Reshaping a minibinder against Vibrio ribosome recycling factor

A lone tryptophan, set on a strand in a surface rich in arginine, marks the site considered here on ribosome recycling factor from Vibrio. The starting binder was a helical miniprotein of 76 residues.

Target sequence: MLSVQLNSFVHRVADKQHVLSLVQACGVSLKRIRRSRHWLLSGEEQNLRQLHQQLSADYYWIQLAIEKQLPAPKATPAEVIAQHPGISALALVDMCGCSLSEARQAIDLAEGFE

Starting binder sequence: QQQEQENHRLFQYYLDILGEIESSPFRYFMMRIFMQKLAERGMPKYLEKMERVERNVREEDQEEEQEEQEEQQQNQ

Predicted complex (target, then binder):
Amino acid sequence: MLSVQLNSFVHRVADKQHVLSLVQACGVSLKRIRRSRHWLLSGEEQNLRQLHQQLSADYYWIQLAIEKQLPAPKATPAEVIAQHPGISALALVDMCGCSLSEARQAIDLAEGFE
Amino acid sequence: QQQEQENHRLFQYYLDILGEIESSPFRYFMMRIFMQKLAERGMPKYLEKMERVERNVREEDQEEEQEEQEEQQQNQ
Repeated sequence: MLSVQLNSFVHRVADKQHVLSLVQACGVSLKRIRRSRHWLLSGEEQNLRQLHQQLSADYYWIQLAIEKQLPAPKATPAEVIAQHPGISALALVDMCGCSLSEARQAIDLAEGFE
Repeated sequence: QQQEQENHRLFQYYLDILGEIESSPFRYFMMRIFMQKLAERGMPKYLEKMERVERNVREEDQEEEQEEQEEQQQNQ
């Protein structure tokens, strides 16, 4: 569970309801701090990463606030294979959080198997 | 020339300024100034967006006022 403070949220967002709907769709909570113009964005890491990906550039300042609280994003299987040639499928699952099937497919693709 | 990119940047700049203003009366004054500037530049799309921001800010101010009144009642 991570928390991200969004300063002066309603002052900086023209379409408040769109953002609230998007946040809810990602399984994230966004609530005003009582007696404050600041809002608190709360959620699990994967849900906040999904929100970050779906926010348009109009909300760059929210994206930056989220980035400050997120650990480095997990690499894709292709990126990991490029950095670690010969990596096992099981190790790839552990590093990327993908399925074993996805890991095998990524290795096969990188080795030129179709 | 990409006029829409310039219009968007100007609008975002106005919102950034509003987020830094602490004084409520001055914030409402600046919102009206920004609305006048958007109207003069022929930007009705962004004028409508600024009007929406103003409504959201007024609703938030009302919520804060209610919260203050609730605390005064509890402190009796």

Every structure and binding outcome described here was computed rather than measured. Each trial mutated the best design so far, called the incumbent, and was compared with it. Target residues are always identified as such, and all other residues belong to the binder.

Trial 1. H8→N changed a histidine in the first helix that lay against target D58 and hydrogen-bonded to it. After this mutation, the binder was predicted to hold the target more tightly than the starting design did, and N8 was kept. Asparagine preserved the hydrogen bond, while Q12 took over the packing against target D58. The smaller side chain may have given its neighbour room to settle.

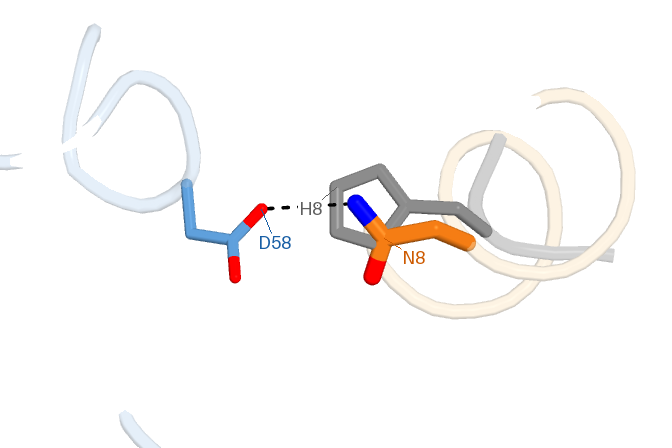
H8→N beside target D58, with the old side chain in gray, the new one in orange and the target residue in blue. Here and below, any dashes link polar atoms that lie close in one sampled model; only those that persist from model to model count as bonds in the text.

Trial 2. F11→Y added a hydroxyl to a first-helix ring that rested on target A14. It yielded a binder predicted to grip less firmly than the incumbent, and was dropped. Tyrosine only grazed the alanine, and Q12 left target D58, although E60 gained contact with target R37. A polar ring tip was probably a poor match for this small nonpolar patch.

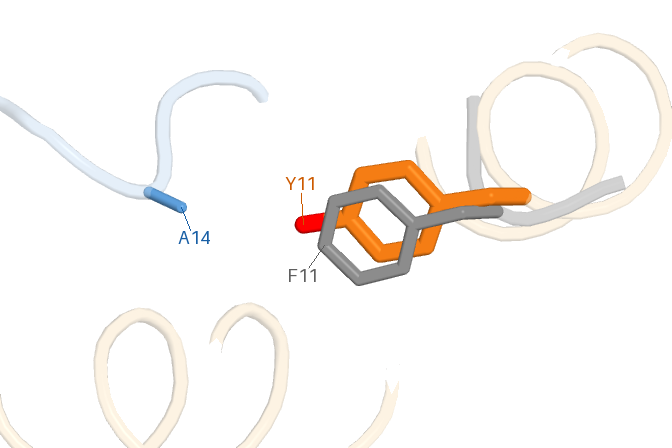
F11→Y beside target A14.

Trial 3. L15→W replaced a first-helix leucine lying on target R12, and E71→W replaced a third-helix glutamate that formed salt bridges with target R34 and R35. Once both were made, the modelled interaction was severely undermined, and neither was kept. W15 spread across target R12, V13 and A14 and hydrogen-bonded to the backbone there, while W71 lay on target R35 with no charge to offer it. The lost salt bridges may have outweighed the added packing, though the two mutations were not separated.

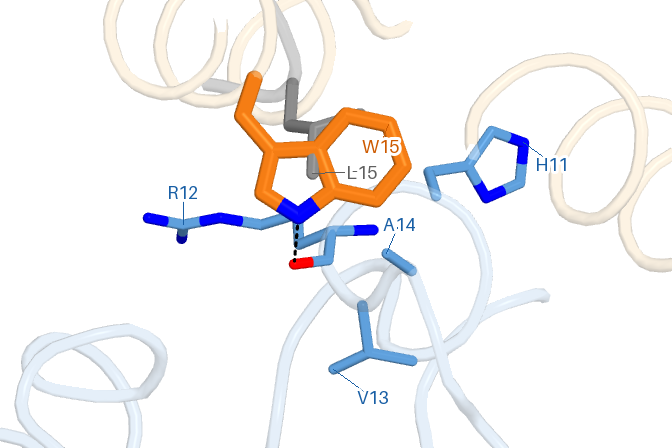
L15→W with target H11, R12, V13 and A14.

Trial 4. E22→I altered a loop glutamate that only brushed target R37. The computed verdict was that it made little difference, so the incumbent stayed. Isoleucine remained just as peripheral, which suggests that neither side chain contributed much in this design.

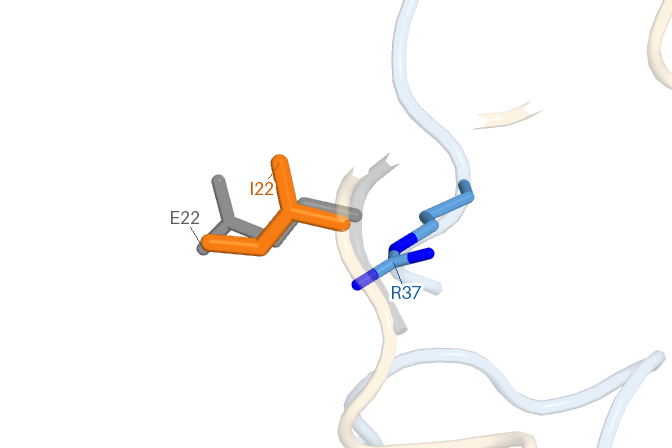
E22→I near target R37.

Trial 5. R52→S and E60→D shortened two side chains in the third helix. R52 had skimmed target A14 and D15, whereas E60 lay against target V10 and R32 and hydrogen-bonded to the site's tryptophan, target W39. With this pair, the binder was expected to bind less tightly, and both were discarded. S52 bonded to the backbone of target A14, and D60 formed a salt bridge with target R32 but lost the bond to the tryptophan. Aspartate, one methylene shorter, plausibly could not reach the indole nitrogen.

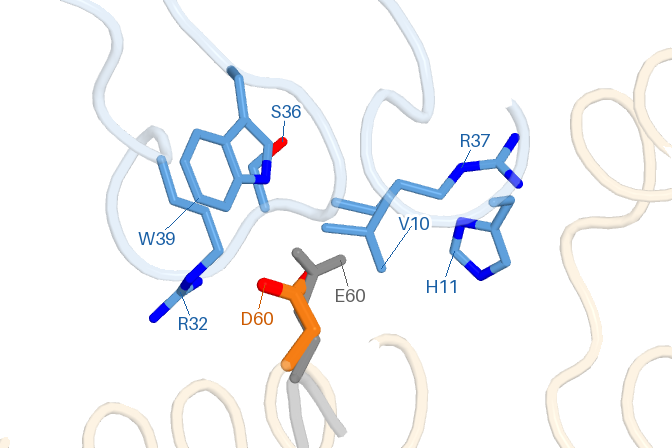
E60→D among target V10, R32, R37 and W39.

Trial 6. E67→L and E71→P removed two acids from the third helix. E67 had paired with target R32, leaned on target R34 and bonded to the backbone of target R35, while E71 bridged target R34 and R35. Grafting these mutations onto the incumbent greatly loosened its predicted grip, and they were rejected. Neither new residue held a lasting contact, and E70 lost its salt bridge too, although E60 and E64 now paired with target R32. Lost charge pairing was a likely cause, and proline may also have distorted the helix.

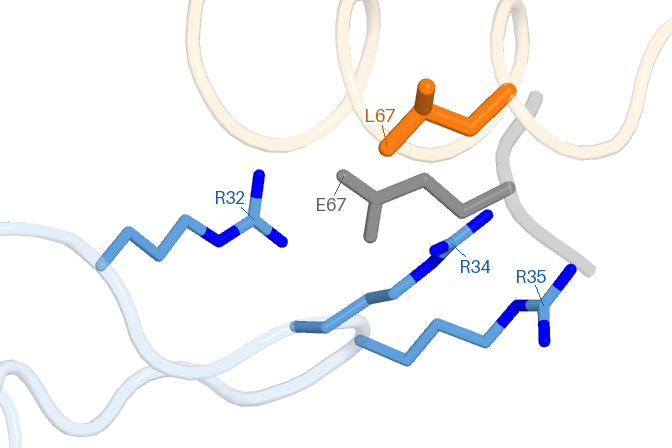
E67→L with target R32, R34 and R35.

Trial 7. D16→Q and E64→Q exchanged two acids for neutral amides. D16, in the first helix, had formed a salt bridge with target R12, and E64, in the third, had rested on target R35. After these mutations, the binder was predicted to hold on more tightly, and it became the incumbent. Q16 lay along target R12, Q64 touched target R35 and S36, and E60 gained a salt bridge with target R32. Glutamine can pack and hydrogen-bond without the cost of stripping water from a charge, which may have helped, but this trial alone could not divide the credit.

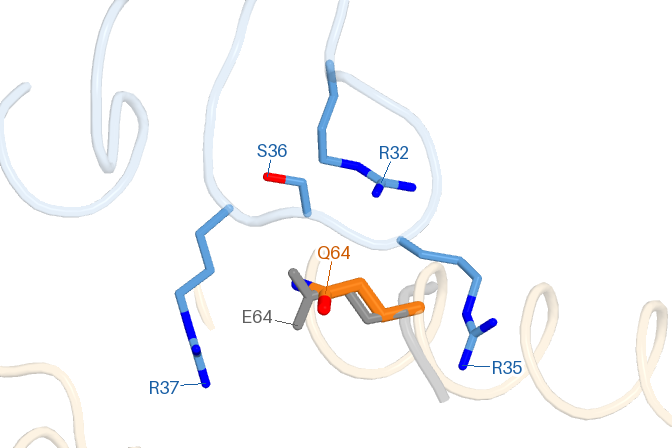
E64→Q with target R32, R35, S36 and R37.

Trial 8. Q16→S shortened the side chain lying on target R12, and G19→A added a methyl where the first helix made a backbone hydrogen bond to target S8. The pair yielded a binder with a weaker predicted grip and was set aside. S16 scarcely reached target R12, and Q12 slipped off target D58. A19 kept the backbone bond, added another to target R37 and touched target R12. These gains may not have repaid the loss of glutamine's reach.

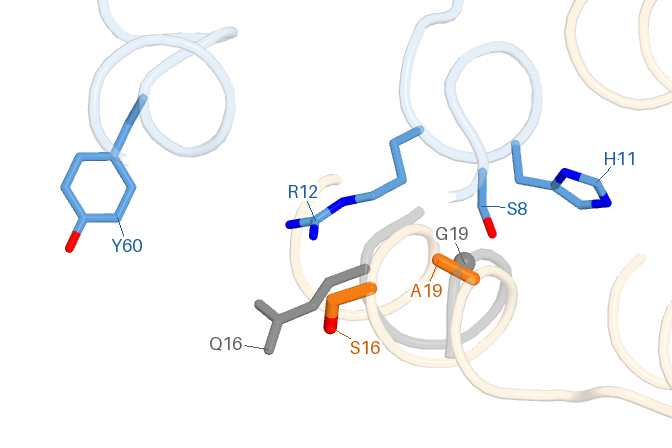
G19→A and Q16→S with target S8, H11, R12 and Y60.

Trial 9. L18→I moved the branch point of a first-helix side chain that lightly touched target H11. Once it was made, the modelled interaction remained about as strong as in the incumbent, so L18 stayed. Isoleucine did sit more fully against the histidine, but that contact was apparently too modest to matter alone.

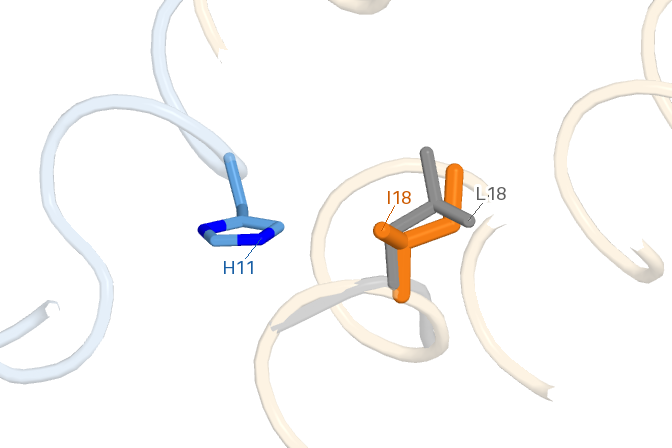
L18→I beside target H11.

Trial 10. Q64→F replaced the glutamine against target R35 and S36, and E71→K reversed the charge paired with target R34 and R35. The computed verdict was strongly detrimental, and the incumbent stood. F64 retained only the contact with target R35, K71 brought a positive charge close to that same arginine, and E60 lost its salt bridge. Turning attraction into repulsion probably explained part of the decline.

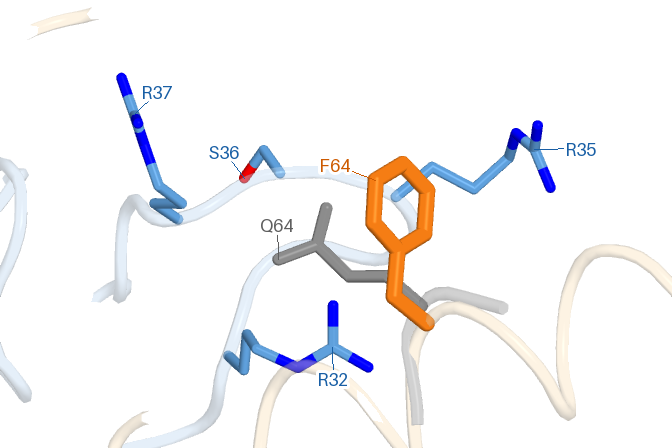
Q64→F with target R32, R35, S36 and R37.

Trial 11. F11→Y and E71→W together changed the ring on target A14 and the acid bridging target R34 and R35. With both, the binder was expected to bind far less tightly, and they were dropped. Tyrosine again made only glancing contact, and tryptophan again lay on target R35 without the salt bridges. Tyrosine alone had cost less in trial 2, albeit on an earlier incumbent, which suggests that replacing E71 added to the damage.

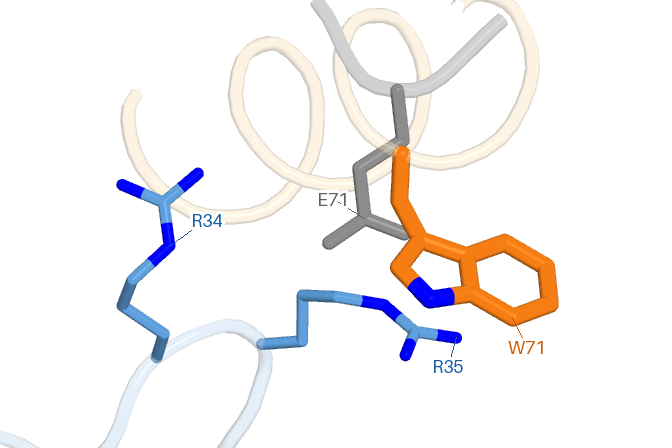
E71→W with target R34 and R35.

Trial 12. F11→S removed the ring from target A14, while V57→F enlarged a third-helix valine nestled against target V10 and H11. Grafting the pair onto the incumbent sharply loosened its predicted grip, and neither was retained. The binder could not be placed reliably on the target, so no new contacts could be read. A gap at one position and crowding at the other was a possible but untested explanation.

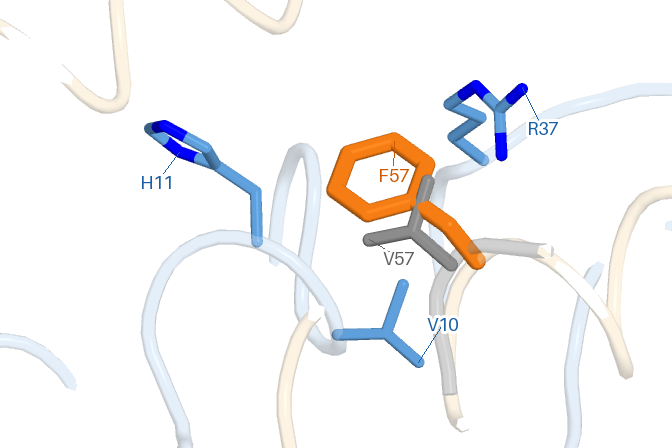
V57→F with target V10, H11 and R37.

Trial 13. In the third helix, V53→A trimmed a valine touching target H11 and A14, and E68→M replaced an acid at the fringe of target R35. After these mutations, the binder was predicted to hold on more loosely, so both were abandoned. M68 settled on the arginine, but A53 merely brushed target V13. V57 also came away from target V10, and Q16 from target R12, hinting that V53 had helped to seat the surrounding interface.

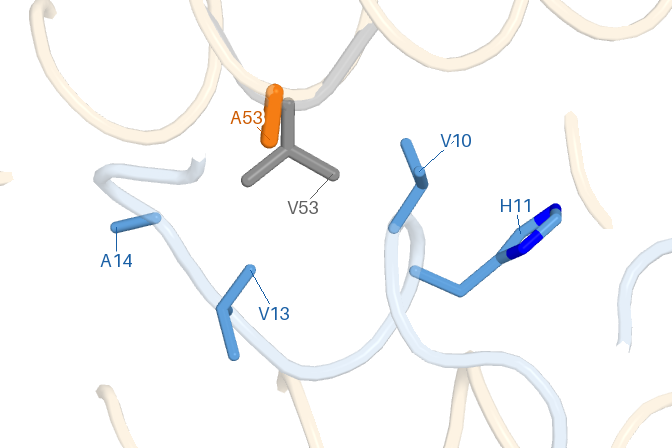
V53→A with target V10, H11, V13 and A14.

Trial 14. F11→I exchanged the ring on target A14 for a branched chain, and N56→D charged a third-helix residue that skirted target V10, A14 and K16. They yielded a binder expected to grip less firmly and were not carried forward. I11 made no persistent contact, and D56 formed no salt bridge with target K16. L15 moved onto target A14, but Q16, V57 and E60 each lost an interaction. Nonpolar character alone may be insufficient at position 11 without the shape of phenylalanine.

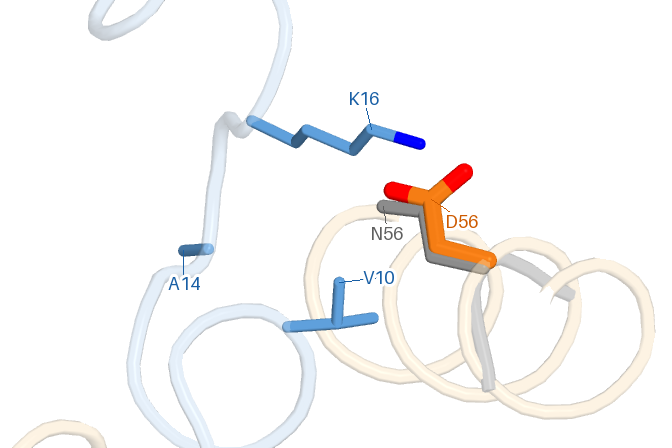
N56→D near target V10, A14 and K16.

Trial 15. L18→I, at the edge of target H11, was combined with Y46→E, which changed a third-helix tyrosine that had no lasting contact with the target. Once both were made, the modelled interaction was strengthened, and this variant became the incumbent. I18 lay against the histidine and E46 stayed off the target, while salt bridges from E60 to target R32 and from E71 to target R34 disappeared. Since L18→I alone had been neutral, Y46→E appeared to matter, by itself or in combination. The contacts did not explain why.

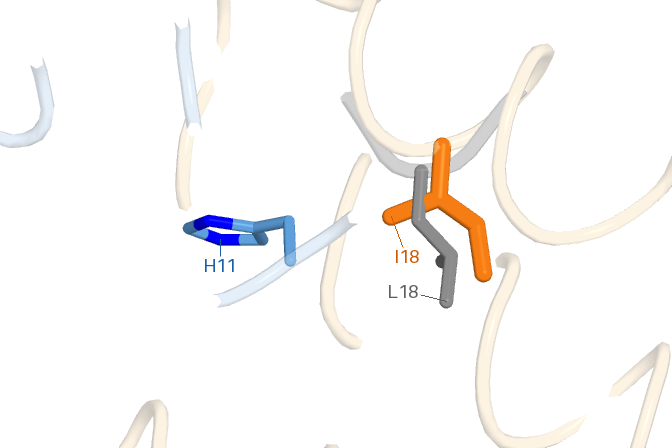
L18→I beside target H11.

Trial 16. Q16→E charged a glutamine that lay on target R12 and, in this incumbent, hydrogen-bonded to target Y60. E63→Q neutralized a third-helix acid paired with target R32. The computed verdict was detrimental, and both were discarded. E16 stayed on its arginine without forming a salt bridge and lost the bond to the tyrosine, while Q63 hardly reached target R32. Either loss could have been responsible, even though E71 regained its bridge to target R34.

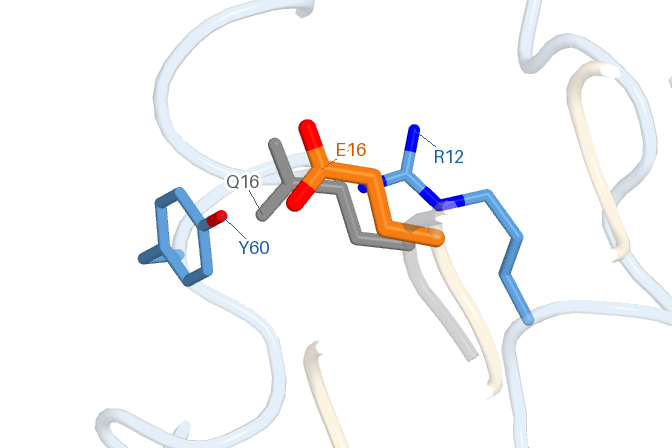
Q16→E with target R12 and Y60.

Trial 17. Q64→E restored the original acid where glutamine rested on target R35 and S36. With this single mutation, the binder was expected to bind less tightly, so Q64 stayed. E64 kept both contacts and bonded to the backbone of target R37, and I21 gained a backbone bond to the same residue. However, E22 lost a salt bridge it had by then formed with target R37, and E67 lost a backbone bond to target R34. The acid found no salt bridge of its own, which may explain why the amide was preferred.

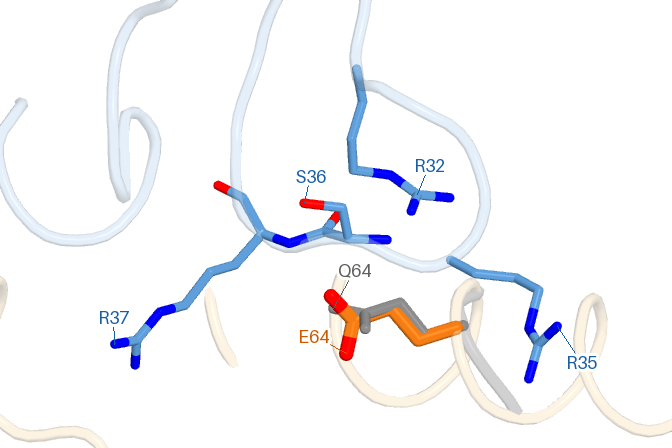
Q64→E with target R32, R35, S36 and R37.

Trial 18. R27→L replaced a second-helix arginine that touched and hydrogen-bonded to target H11 but also pressed against the positive charge of target R37. Grafting it onto the incumbent left the predicted grip essentially unchanged, and R27 remained. Leucine kept the packing on the histidine. Relief from repulsion may have been offset by losing the hydrogen bond, the E22 salt bridge and the contact of V57 with target V10.

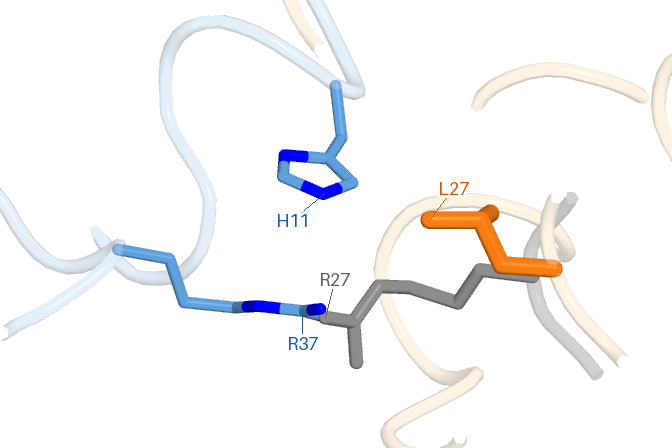
R27→L with target H11 and R37.

Trial 19. N8→H and Q16→D returned two positions to their starting residues. N8 had hydrogen-bonded to target D58, and Q16 had lain on target R12 while bonding to target Y60. After these reversions, the binder was predicted to hold on far more loosely, and they were rejected. Both hydrogen bonds survived and D16 formed a salt bridge with target R12, though packing there and between R27 and target R37 was lost. The contacts did not account well for so large a decline, but its direction agreed with trials 1 and 7.

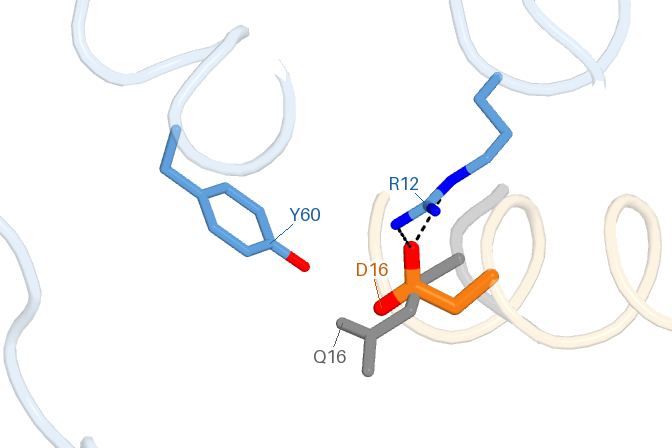
Q16→D with target R12 and Y60.

The best design overall came from trial 15 and carried H8→N, D16→Q, L18→I, Y46→E and E64→Q. It was predicted to bind far better than the starting design, and its interface was modelled with confidence.

Final binder sequence: QQQEQENNRLFQYYLQIIGEIESSPFRYFMMRIFMQKLAERGMPKELEKMERVERNVREEDQEQEQEEQEEQQQNQ

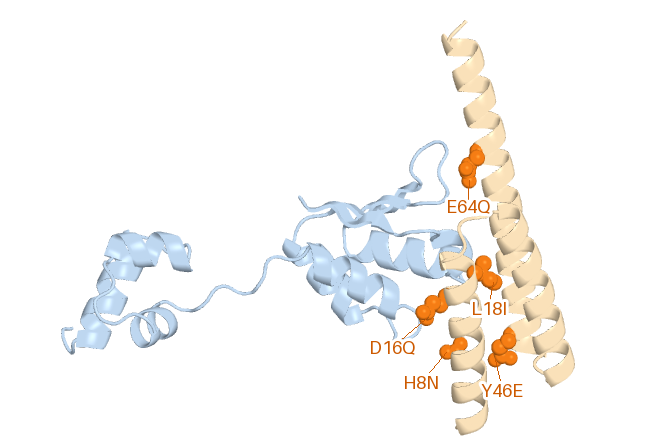
The whole final complex, with the target in pale blue, the binder in pale orange and the side chains that differ from the start as orange spheres.

Against this target, the predictions favored a row of glutamates on the third helix, E63, E67, E70 and E71, facing target R32, R34 and R35, with E60 long enough to reach target W39. They also favored close nonpolar packing over target V10, H11 and A14, supplied by F11, V53 and V57, with L15 and I18 alongside. Most of this evidence came from paired mutations, so it supports these groups more firmly than any one member.

Neutral amides were preferred elsewhere: N8 at target D58, Q64 at target R35 and S36 and, less directly tested, Q16 at target R12 and Y60. Positions 22 and 27 each tolerated a nonpolar replacement, and E46 was favored in the company of I18 without steadily touching the target. The predictions argued against replacing F11, resizing the two valines, shortening E60, or giving up the salt-bridging glutamates for neutral or positive residues. They also cautioned against placing an acid beside every arginine, since at positions 16 and 64 the designs with glutamine fared better.